# Mutating a nanobody against arsenate reductase

The starting design is a nanobody resting against a helix, strands and a loop of a Bacteroidota arsenate reductase (glutaredoxin).

Target sequence: MMIQILHNNRCSKSRCALQYLENEHIAHQVIPYLENPLNKEELRELINKLGITPEALVRKNEAVYKEHYQDKTFSDEEWISILTENPILIERPIVIKGNKAVIGRPLETVVELLKA

Starting binder: QVQLQESGGGLVQAGGSLRLSCAASERTDNIWYMGWFRQGPGKEREFAAAISWILGTTYYADSVKGRFTISRDNDKNTVYLQMNSLKPDDTAVYYCAAQPIENRYDYSDERGYAYWGQGTQVTVSS

The two are predicted to dock like this:
């Protein structure tokens, strides 16, 4: 089953996960989600594979979060719209195996996904 | 580069079914969508269906929604278009196409599709 990774080369955790896949000779596709953002339907499917709330995917240390979304309450659908419009807010890396996905923080989550 | 080869076209009576296949090359290019476009006699080529290569999300033109089903076999690098309840208006050359990640357009916009098959004829008789 083909493995996909949402990857940001500027992120050390993302590079760590990618290096693990390379070192283990696991065939994979890299998704440069910042340059080629997911649409809403694709993001919903990703969140379903992750099994988390949309808010749990949000990076709260980003400037755009602090300027526009901090101290406000949003529904799941509103968070999906916000993440679609602001892909930098999406936590990374994300590793996808079939109908399941994990946030690769720590790396052990990726190792466990690939064993299943 | 990605090479695409269609199969499964042919002649069918109205109300019948056909299944088109599109085999992609072994190369692991960064493909975002695989899609089917069609061109009927005297018409411009139009979008029919697409599937996200990665996430499996499916998209359909209104004219085929509910009758056509696009699917992917990850093990075979193959995309299928199951066409049911066929009508004479479905008569067209059907093209398989692939949109690479670096050339991102909407799933229905043929300008985003850099790789195209040769096309396979589907003829639906009354």
């Amino acid at each position: 089953m083909m493995i996909q990774i949402l990857h940001n080369n500027r992120c050390s955790k993302s590079r760590c996960a990618l290096q693990y896949l390379e070192n283990e000779h696991i065939a994979h596709q890299v998704i440069p989600y910042l340059e080629n953002p997911l649409n809403k339907e694709e993001l919903r499917e990703l969140i379903n594979k992750l099994g988390i709330t949309p808010e749990a995917l949000v990076r709260k240390n980003e400037a755009v979060y602090k300027e526009h979304y901090q101290d406000k309450t949003f529904s799941d659908e509103e968070w999906i719209s916000i993440l679609t419009e602001n892909p930098i807010l999406i936590e990374r890396p994300i590793v996808i195996k079939g109908n399941k996905a994990v946030i690769g923080r720590p790396l052990e989550t990726v190792v466990e996904l690939l064993k299943a | 580069q990605v090479q695409l080869q269609e199969s499964g076209g042919g002649l069918v009576q109205a109300g019948g079914s056909l299944r088109l296949s599109c085999a992609a090359s072994e190369r692991t290019d960064n493909i975002w969508y695989m899609g089917w476009f069609r061109q009927g006699p005297g018409k411009e080529r139009e979008f029919a269906a697409a599937i996200s290569w990665i996430l499996g999300t499916t998209y359909y033109a209104d004219s085929v929604k509910g009758r056509f089903t696009i699917s992917r076999d990850n093990d075979k690098n193959t995309v299928y278009l199951q066409m049911n309840s066929l009508k004479p208006d479905d008569t067209a050359v059907y093209y398989c196409a692939a949109q690479p990640i670096e050339n991102r357009y909407d799933y229905s916009d043929e300008r985003g599709y850099a790789y195209w098959g040769q096309g396979t004829q589907v003829t639906v008789s009354s």

Numbering is sequential along each chain. Target Glu42, on the helix, is the hub, accepting hydrogen bonds from binder Tyr33 and Tyr59 and forming a salt bridge with binder Arg104. The binder's CDR1 and CDR2 loops cover the target's nonpolar Ile31 and Leu38, while CDR3 holds the target loop at Asn36.

All structures and binding changes here are computed predictions, not observations. Each design is built from and compared with the best so far, called the reference.

## W32Y, Y33Q and L55E

Problem: Binder Trp32 lies against target Ile31 and Leu38, Tyr33 hydrogen-bonds to target Glu42, and Leu55 contacts target Leu38 and Glu42. Classify predicted binding after these mutations as increased, decreased or unchanged.

Solution: Decreased. No reliable pose emerges, but Glu55 may be repelled by target Glu42, and the smaller replacements probably cover less surface.

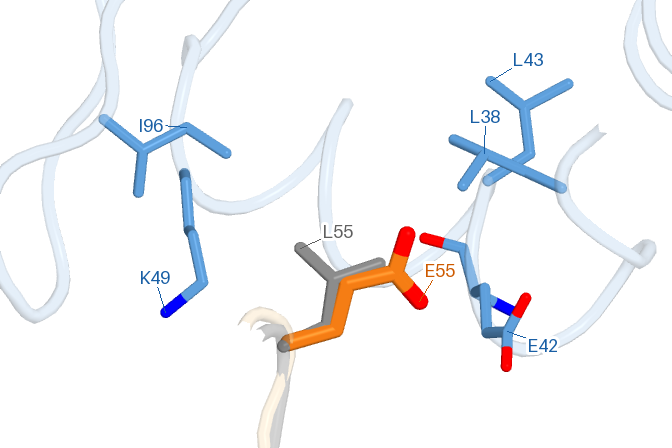
L55E overlaid on the reference pose, with the old side chain gray, the new one orange, and target residues including Leu38, Glu42 and Lys49 blue. Dashes in these pictures mark polar contacts in a single prediction; the text goes by what most predictions agree on, which may be fewer bonds.

## D29N, T57D and Y59Q

Problem: Binder Asp29 grazes target Gln29, Thr57 rests on target Glu41, and Tyr59 hydrogen-bonds to target Asn39 and Glu42. Would you estimate that these mutations strengthen, weaken or preserve binding?

Solution: They weaken it, by this prediction. The pose is uncertain, though Asp57 would plausibly put a negative charge beside target Glu41.

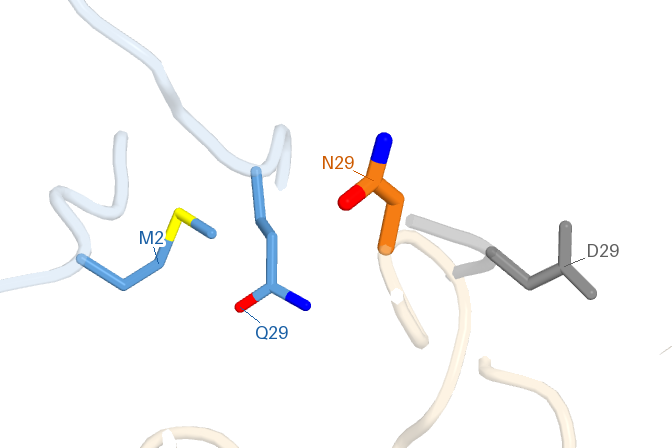
D29N overlaid on the reference pose, with target Met2 and Gln29.

## S52R and I101V

Problem: Binder Ser52 just reaches target Glu42, and Ile101 hydrogen-bonds through its backbone to target Asn36. How would these mutations change engagement?

Solution: They weaken predicted engagement, and the binder cannot be placed confidently. Arginine complements glutamate in charge but may be too bulky here.

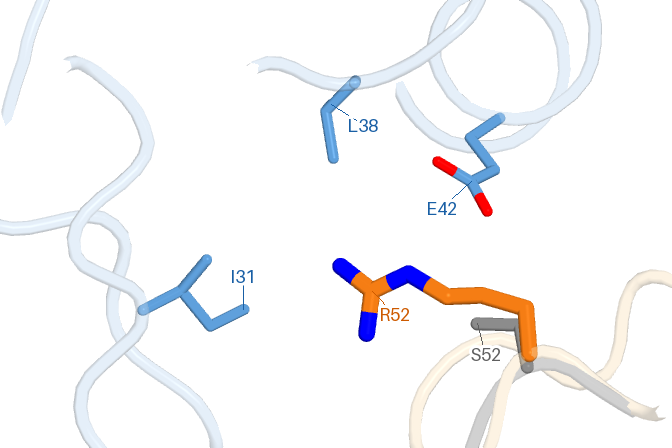
S52R overlaid on the reference pose, with target Ile31, Leu38 and Glu42.

## Y33H and L55T

Problem: Binder Tyr33 hydrogen-bonds to target Glu42, while Leu55 leans on target Leu38 and Glu42. Would this pair tighten or loosen the modelled grip?

Solution: Loosen it. With no dependable pose, one can only infer that the shorter side chains reach these partners poorly.

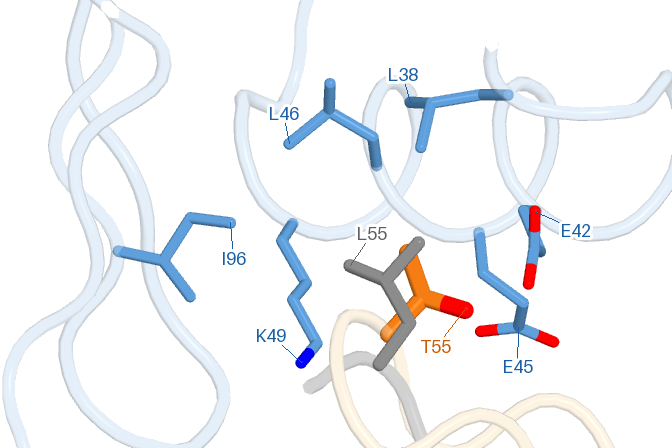
L55T with target residues including Leu38, Glu42 and Lys49.

## T57V and Y105R

Problem: Binder Thr57 sits against target Glu41, and binder Tyr105 has no stable contact. Pick the word for this design's predicted binding: stronger or weaker?

Solution: Stronger, by a wide margin, and both mutations enter the reference. Val57 spreads across target Glu41, Glu42 and Glu45, although binder Arg104 stops packing against target Asn36. Exchanging a hydroxyl for a methyl probably suits the glutamates' hydrocarbon stems. Arg105 finds no steady partner but could attract this acidic surface from a distance, so neither mutation alone earns the credit.

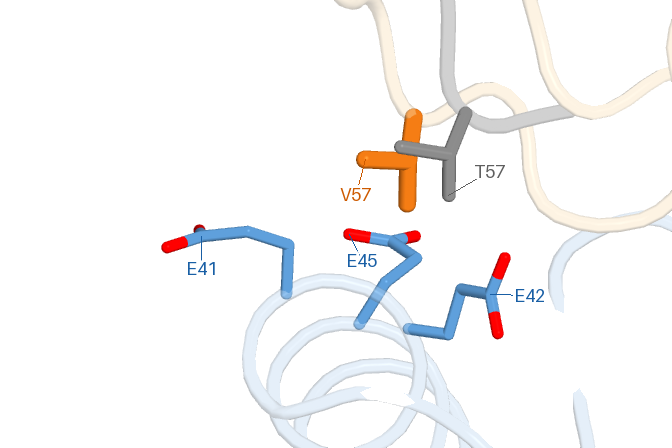
T57V with target Glu41, Glu42 and Glu45.

## S52N and E110L

Problem: Neither binder Ser52 nor Glu110 holds a steady contact in this reference. Would the mutated design be preferred for engaging the target?

Solution: Yes, it is predicted to bind far better and becomes the reference. Asn52 hydrogen-bonds to target Glu42, which loses a hydrogen bond from binder Trp32 and its salt bridge with binder Arg104. The amide seems to supply the reach serine lacks. Leu110 has no stable contact, but removing a negative charge may ease repulsion.

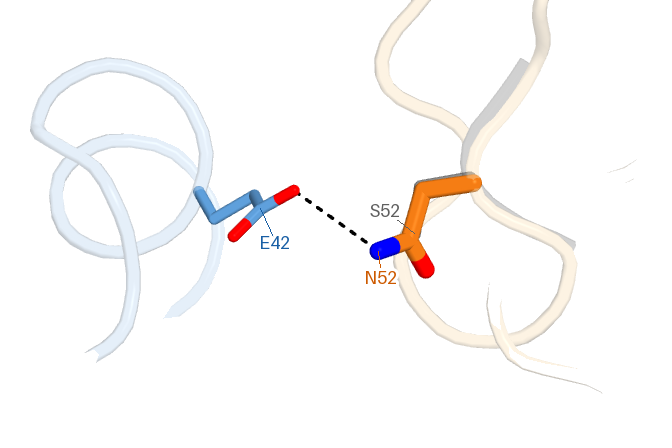
S52N with target Glu42.

## D29S, I54V and Y59F

Problem: Binder Asp29 now touches target Met2 and makes a backbone hydrogen bond to target Gln29. Ile54 contacts target Gln4, and Tyr59 hydrogen-bonds to target Asn39 and Glu42. Is predicted binding increased, decreased or unchanged by these mutations?

Solution: Increased, and all three are carried forward. Phe59 trades hydrogen bonds for packing across target Asn39, Glu41 and Glu42. Val54 keeps target Gln4, Ser29 only brushes target Gln29, and binder Val57 leaves target Glu42. The ring at 59 may matter more than its hydroxyl, and shedding another acid may also help.

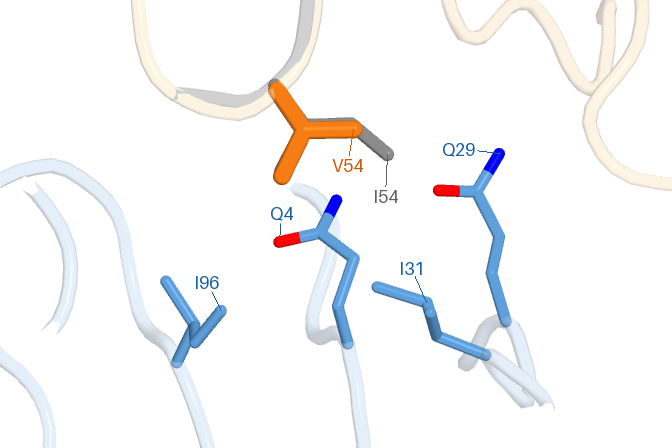
I54V with target Gln4, Gln29, Ile31 and Ile96.

## V54Q and L55N

Problem: Binder Val54 meets target Gln4, and Leu55 lies against target Glu42 and Lys49. What is your estimate: do these amides strengthen, weaken or preserve binding?

Solution: They weaken it greatly, by this prediction, leaving no trustworthy pose. Polar amides probably replace this nonpolar packing poorly, since burying them costs contact with water.

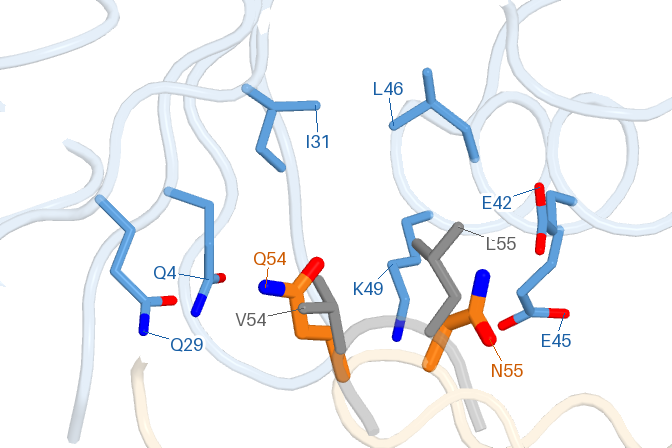
V54Q and L55N overlaid on the reference pose, with target residues including Gln4, Glu42 and Lys49.

## S29N and F59Y

Problem: Binder Ser29 skims target Gln29, while Phe59 covers target Asn39, Glu41 and Glu42. How would this pair change engagement?

Solution: It weakens predicted engagement despite added hydrogen bonds. Tyr59 again bonds to target Asn39 and Glu42, while Asn29 touches target Met2 and bonds through its backbone to target Gln29. These bonds may not repay the cost of stripping water from polar groups.

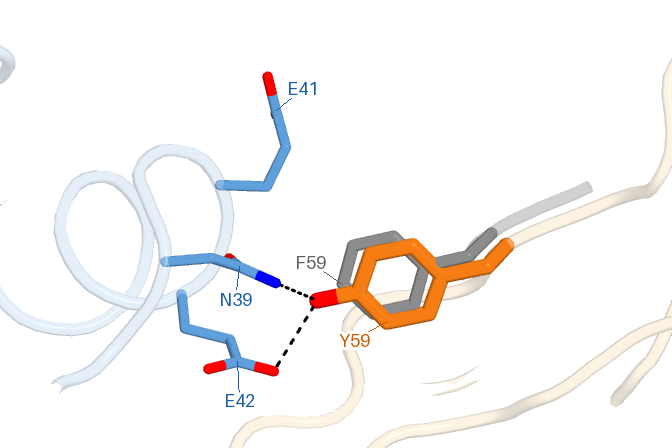
F59Y with target Asn39, Glu41 and Glu42.

## W32S and F59N

Problem: Binder Trp32 covers target Ile31, Leu38 and Glu42, and Phe59 covers target Asn39, Glu41 and Glu42. Would these mutations tighten or loosen the modelled grip?

Solution: Loosen it severely. The pose is unresolved, but losing both aromatic side chains likely removes much of the packing surface.

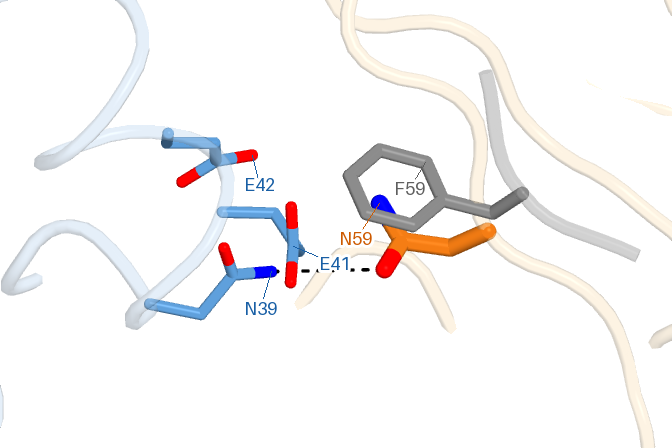
F59N with target Asn39, Glu41 and Glu42.

## Y33R and R104W

Problem: Binder Tyr33 packs against and hydrogen-bonds to target Glu42. Binder Arg104 rests on target Asn36 and hydrogen-bonds to the target backbone there and at Pro32. Is this design's predicted binding stronger or weaker?

Solution: Neither; it is about equal, so the reference stays. Arg33 forms a salt bridge with target Glu42. Trp104 lies on target Pro32 and Asn36, keeping the bond from its own backbone to Asn36 but losing those to the target backbone. Gains and losses may cancel.

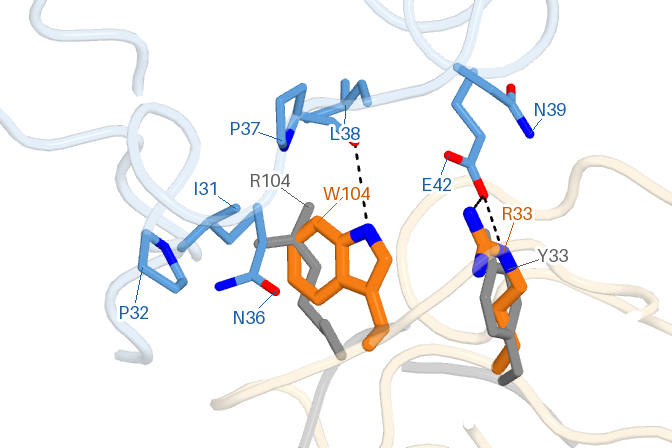
Y33R and R104W with target residues including Pro32, Asn36 and Glu42.

## N30A and Y107G

Problem: Binder Asn30 hydrogen-bonds to target Gln29, and Tyr107 grazes target Asn39. Would this design be preferred over the reference?

Solution: No, the reference is predicted to bind far better. Ala30 touches target Gln29 without the bond, and Gly107 has no steady contact. Binder Tyr33, Phe59 and Ile101 also lose packing, which suggests a wider disturbance, perhaps because glycine loosens CDR3.

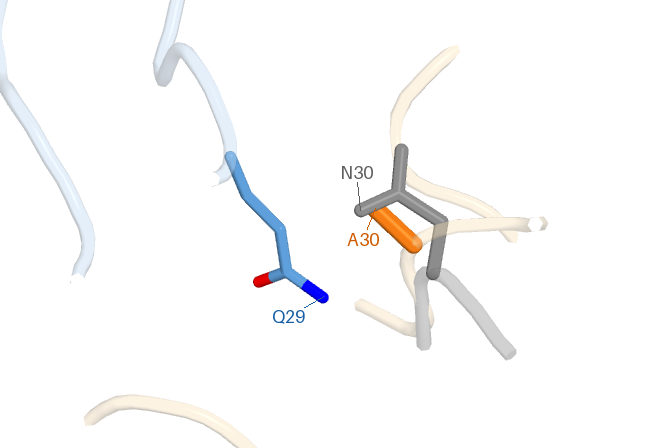
N30A with target Gln29.

## N30H and N52I

Problem: Binder Asn30 and Asn52 hydrogen-bond to target Gln29 and Glu42, respectively. Classify the mutations' predicted effect on binding: increased, decreased or unchanged?

Solution: Decreased sharply, with no convincing pose. Isoleucine's side chain cannot donate a hydrogen bond, and histidine may not match asparagine's geometry.

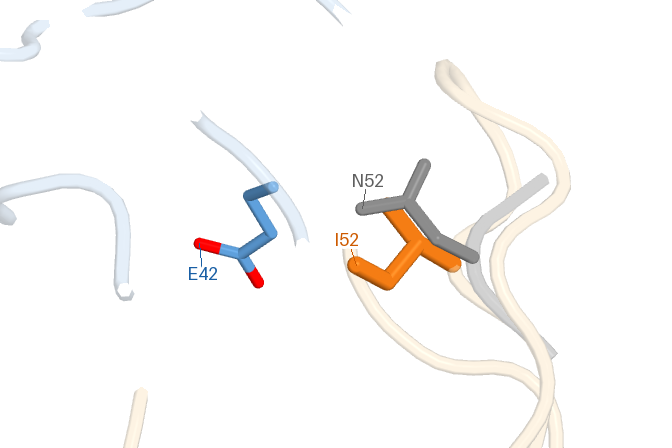
N52I with target Glu42.

## S29H and V54S

Problem: Binder Ser29 lightly touches target Gln29, and Val54 rests on target Gln4. Do you expect these mutations to strengthen, weaken or preserve binding?

Solution: They weaken it greatly, by the computed estimate. Yet His29 gains target Met2 and a backbone hydrogen bond to target Gln29, while Ser54 keeps target Gln4 and also bonds to Gln29. Binder Arg104 shifts a bond from target Pro32 to Pro37. These contacts do not explain so large a loss.

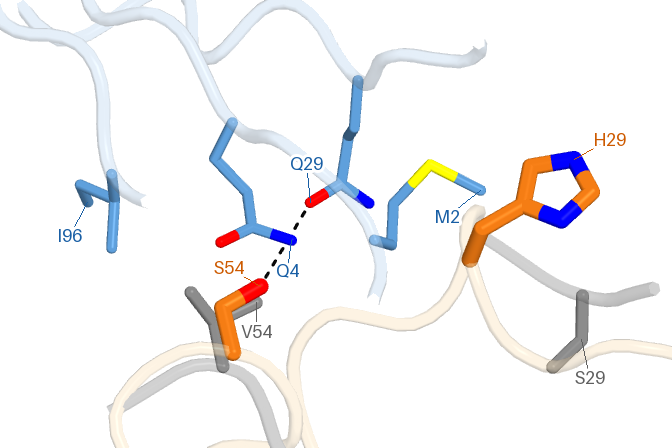
S29H and V54S with target Met2, Gln4, Gln29 and Ile96.

## W32R, Y33R and N52D

Problem: Binder Trp32 lies over target Ile31, Leu38 and Glu42, while binder Tyr33 and Asn52 hydrogen-bond to that glutamate. How would these mutations change engagement?

Solution: They greatly weaken predicted engagement, and no pose is reliable. Since Y33R is tolerated alongside R104W, suspicion falls on Arg32, a charge over a nonpolar patch, and Asp52, an acid facing an acid.

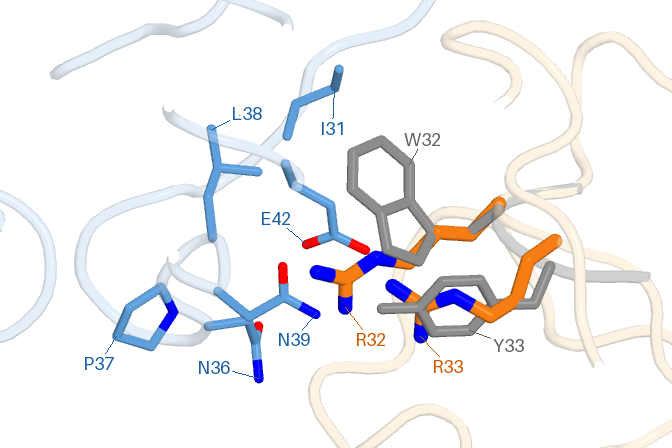
W32R and Y33R overlaid on the reference pose, with target residues including Ile31, Leu38 and Glu42.

## F59M and R104Y

Problem: Binder Phe59 spans target Asn39, Glu41 and Glu42, and Arg104 bonds to the target backbone at Pro32 and Asn36. Would this pair tighten or loosen the modelled grip?

Solution: Loosen it. Met59 holds no steady contact, while Tyr104 lies against target Asn36 and Pro37 and bonds to the latter's backbone. Flexible methionine may be a poor substitute for a flat ring.

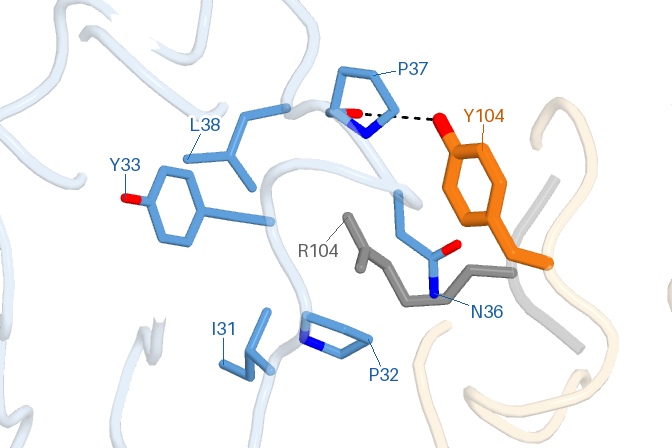
R104Y with target residues including Pro32, Asn36 and Pro37.

## F59V, I101L and Y107F

Problem: Binder Phe59 covers target Asn39, Glu41 and Glu42, Ile101 contacts target Gln29, and Tyr107 brushes target Asn39. Which word fits this design's predicted binding: stronger or weaker?

Solution: Weaker. Val59 loses steady contact, Leu101 only grazes target Gln29 and Val30, and Phe107 still brushes target Asn39. Binder Asn52 and Arg104 lose their bonds to target Glu42 and Pro32, respectively. Nonpolar character alone seems insufficient without suitable reach and shape.

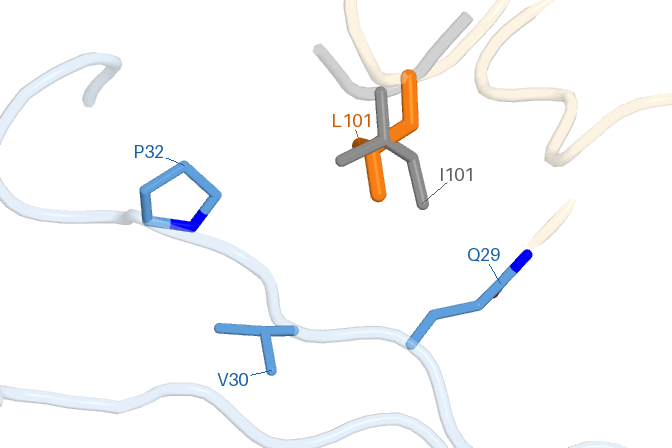
I101L with target Gln29, Val30 and Pro32.

## Y33R, N52A and V57A

Problem: Binder Tyr33 and Asn52 hydrogen-bond to target Glu42, and Val57 sits against target Glu41 and Glu45. Would this design be preferred over the reference?

Solution: No, the reference is expected to bind far better. The pose is uncertain, but the alanines probably forfeit both the hydrogen bond at 52 and the helix packing at 57.

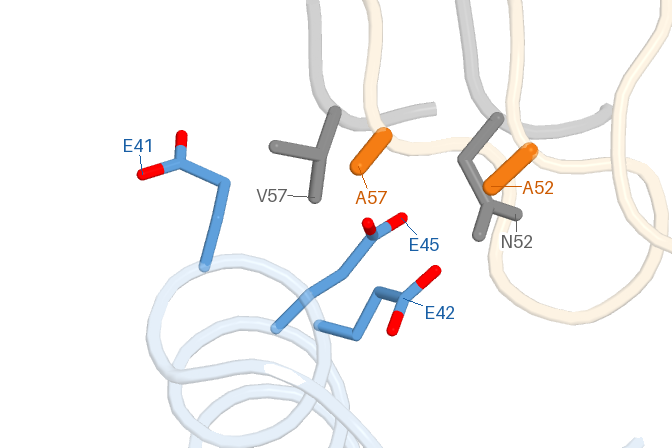
N52A and V57A with target Glu41, Glu42 and Glu45.

## What this target wants from a binder

The best design carries D29S, S52N, I54V, T57V, Y59F, Y105R and E110L. It has a confidently modelled interface and is predicted to bind far better than the start.

Final binder: QVQLQESGGGLVQAGGSLRLSCAASERTSNIWYMGWFRQGPGKEREFAAAINWVLGVTFYADSVKGRFTISRDNDKNTVYLQMNSLKPDDTAVYYCAAQPIENRRDYSDLRGYAYWGQGTQVTVSS

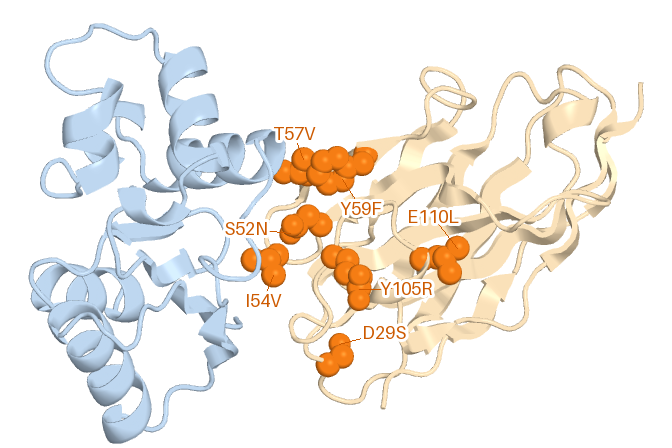
The final complex, with the target pale blue, the binder pale orange and side chains that differ from the start as orange spheres.

Because mutations are tested in groups, preferences at single positions are inferences. The predictions favor hydrogen-bond donors around target Glu42, namely binder Asn52 and Tyr33. Around them, they favor nonpolar packing: binder Trp32 over target Ile31 and Leu38, Val54 against target Gln4, and Leu55, Val57 and the ring of Phe59 along the target helix. At the edges, binder Asn30 and Ile101 hold target Gln29, and Arg104 holds the target loop around Asn36, although Trp104 paired with Arg33 does about as well.

The predictions argue against acids facing the target's glutamates, small or polar replacements for the packing residues, and bulky or nonpolar side chains at binder position 52. They favor keeping well-fitted packing over trading it for extra hydrogen bonds.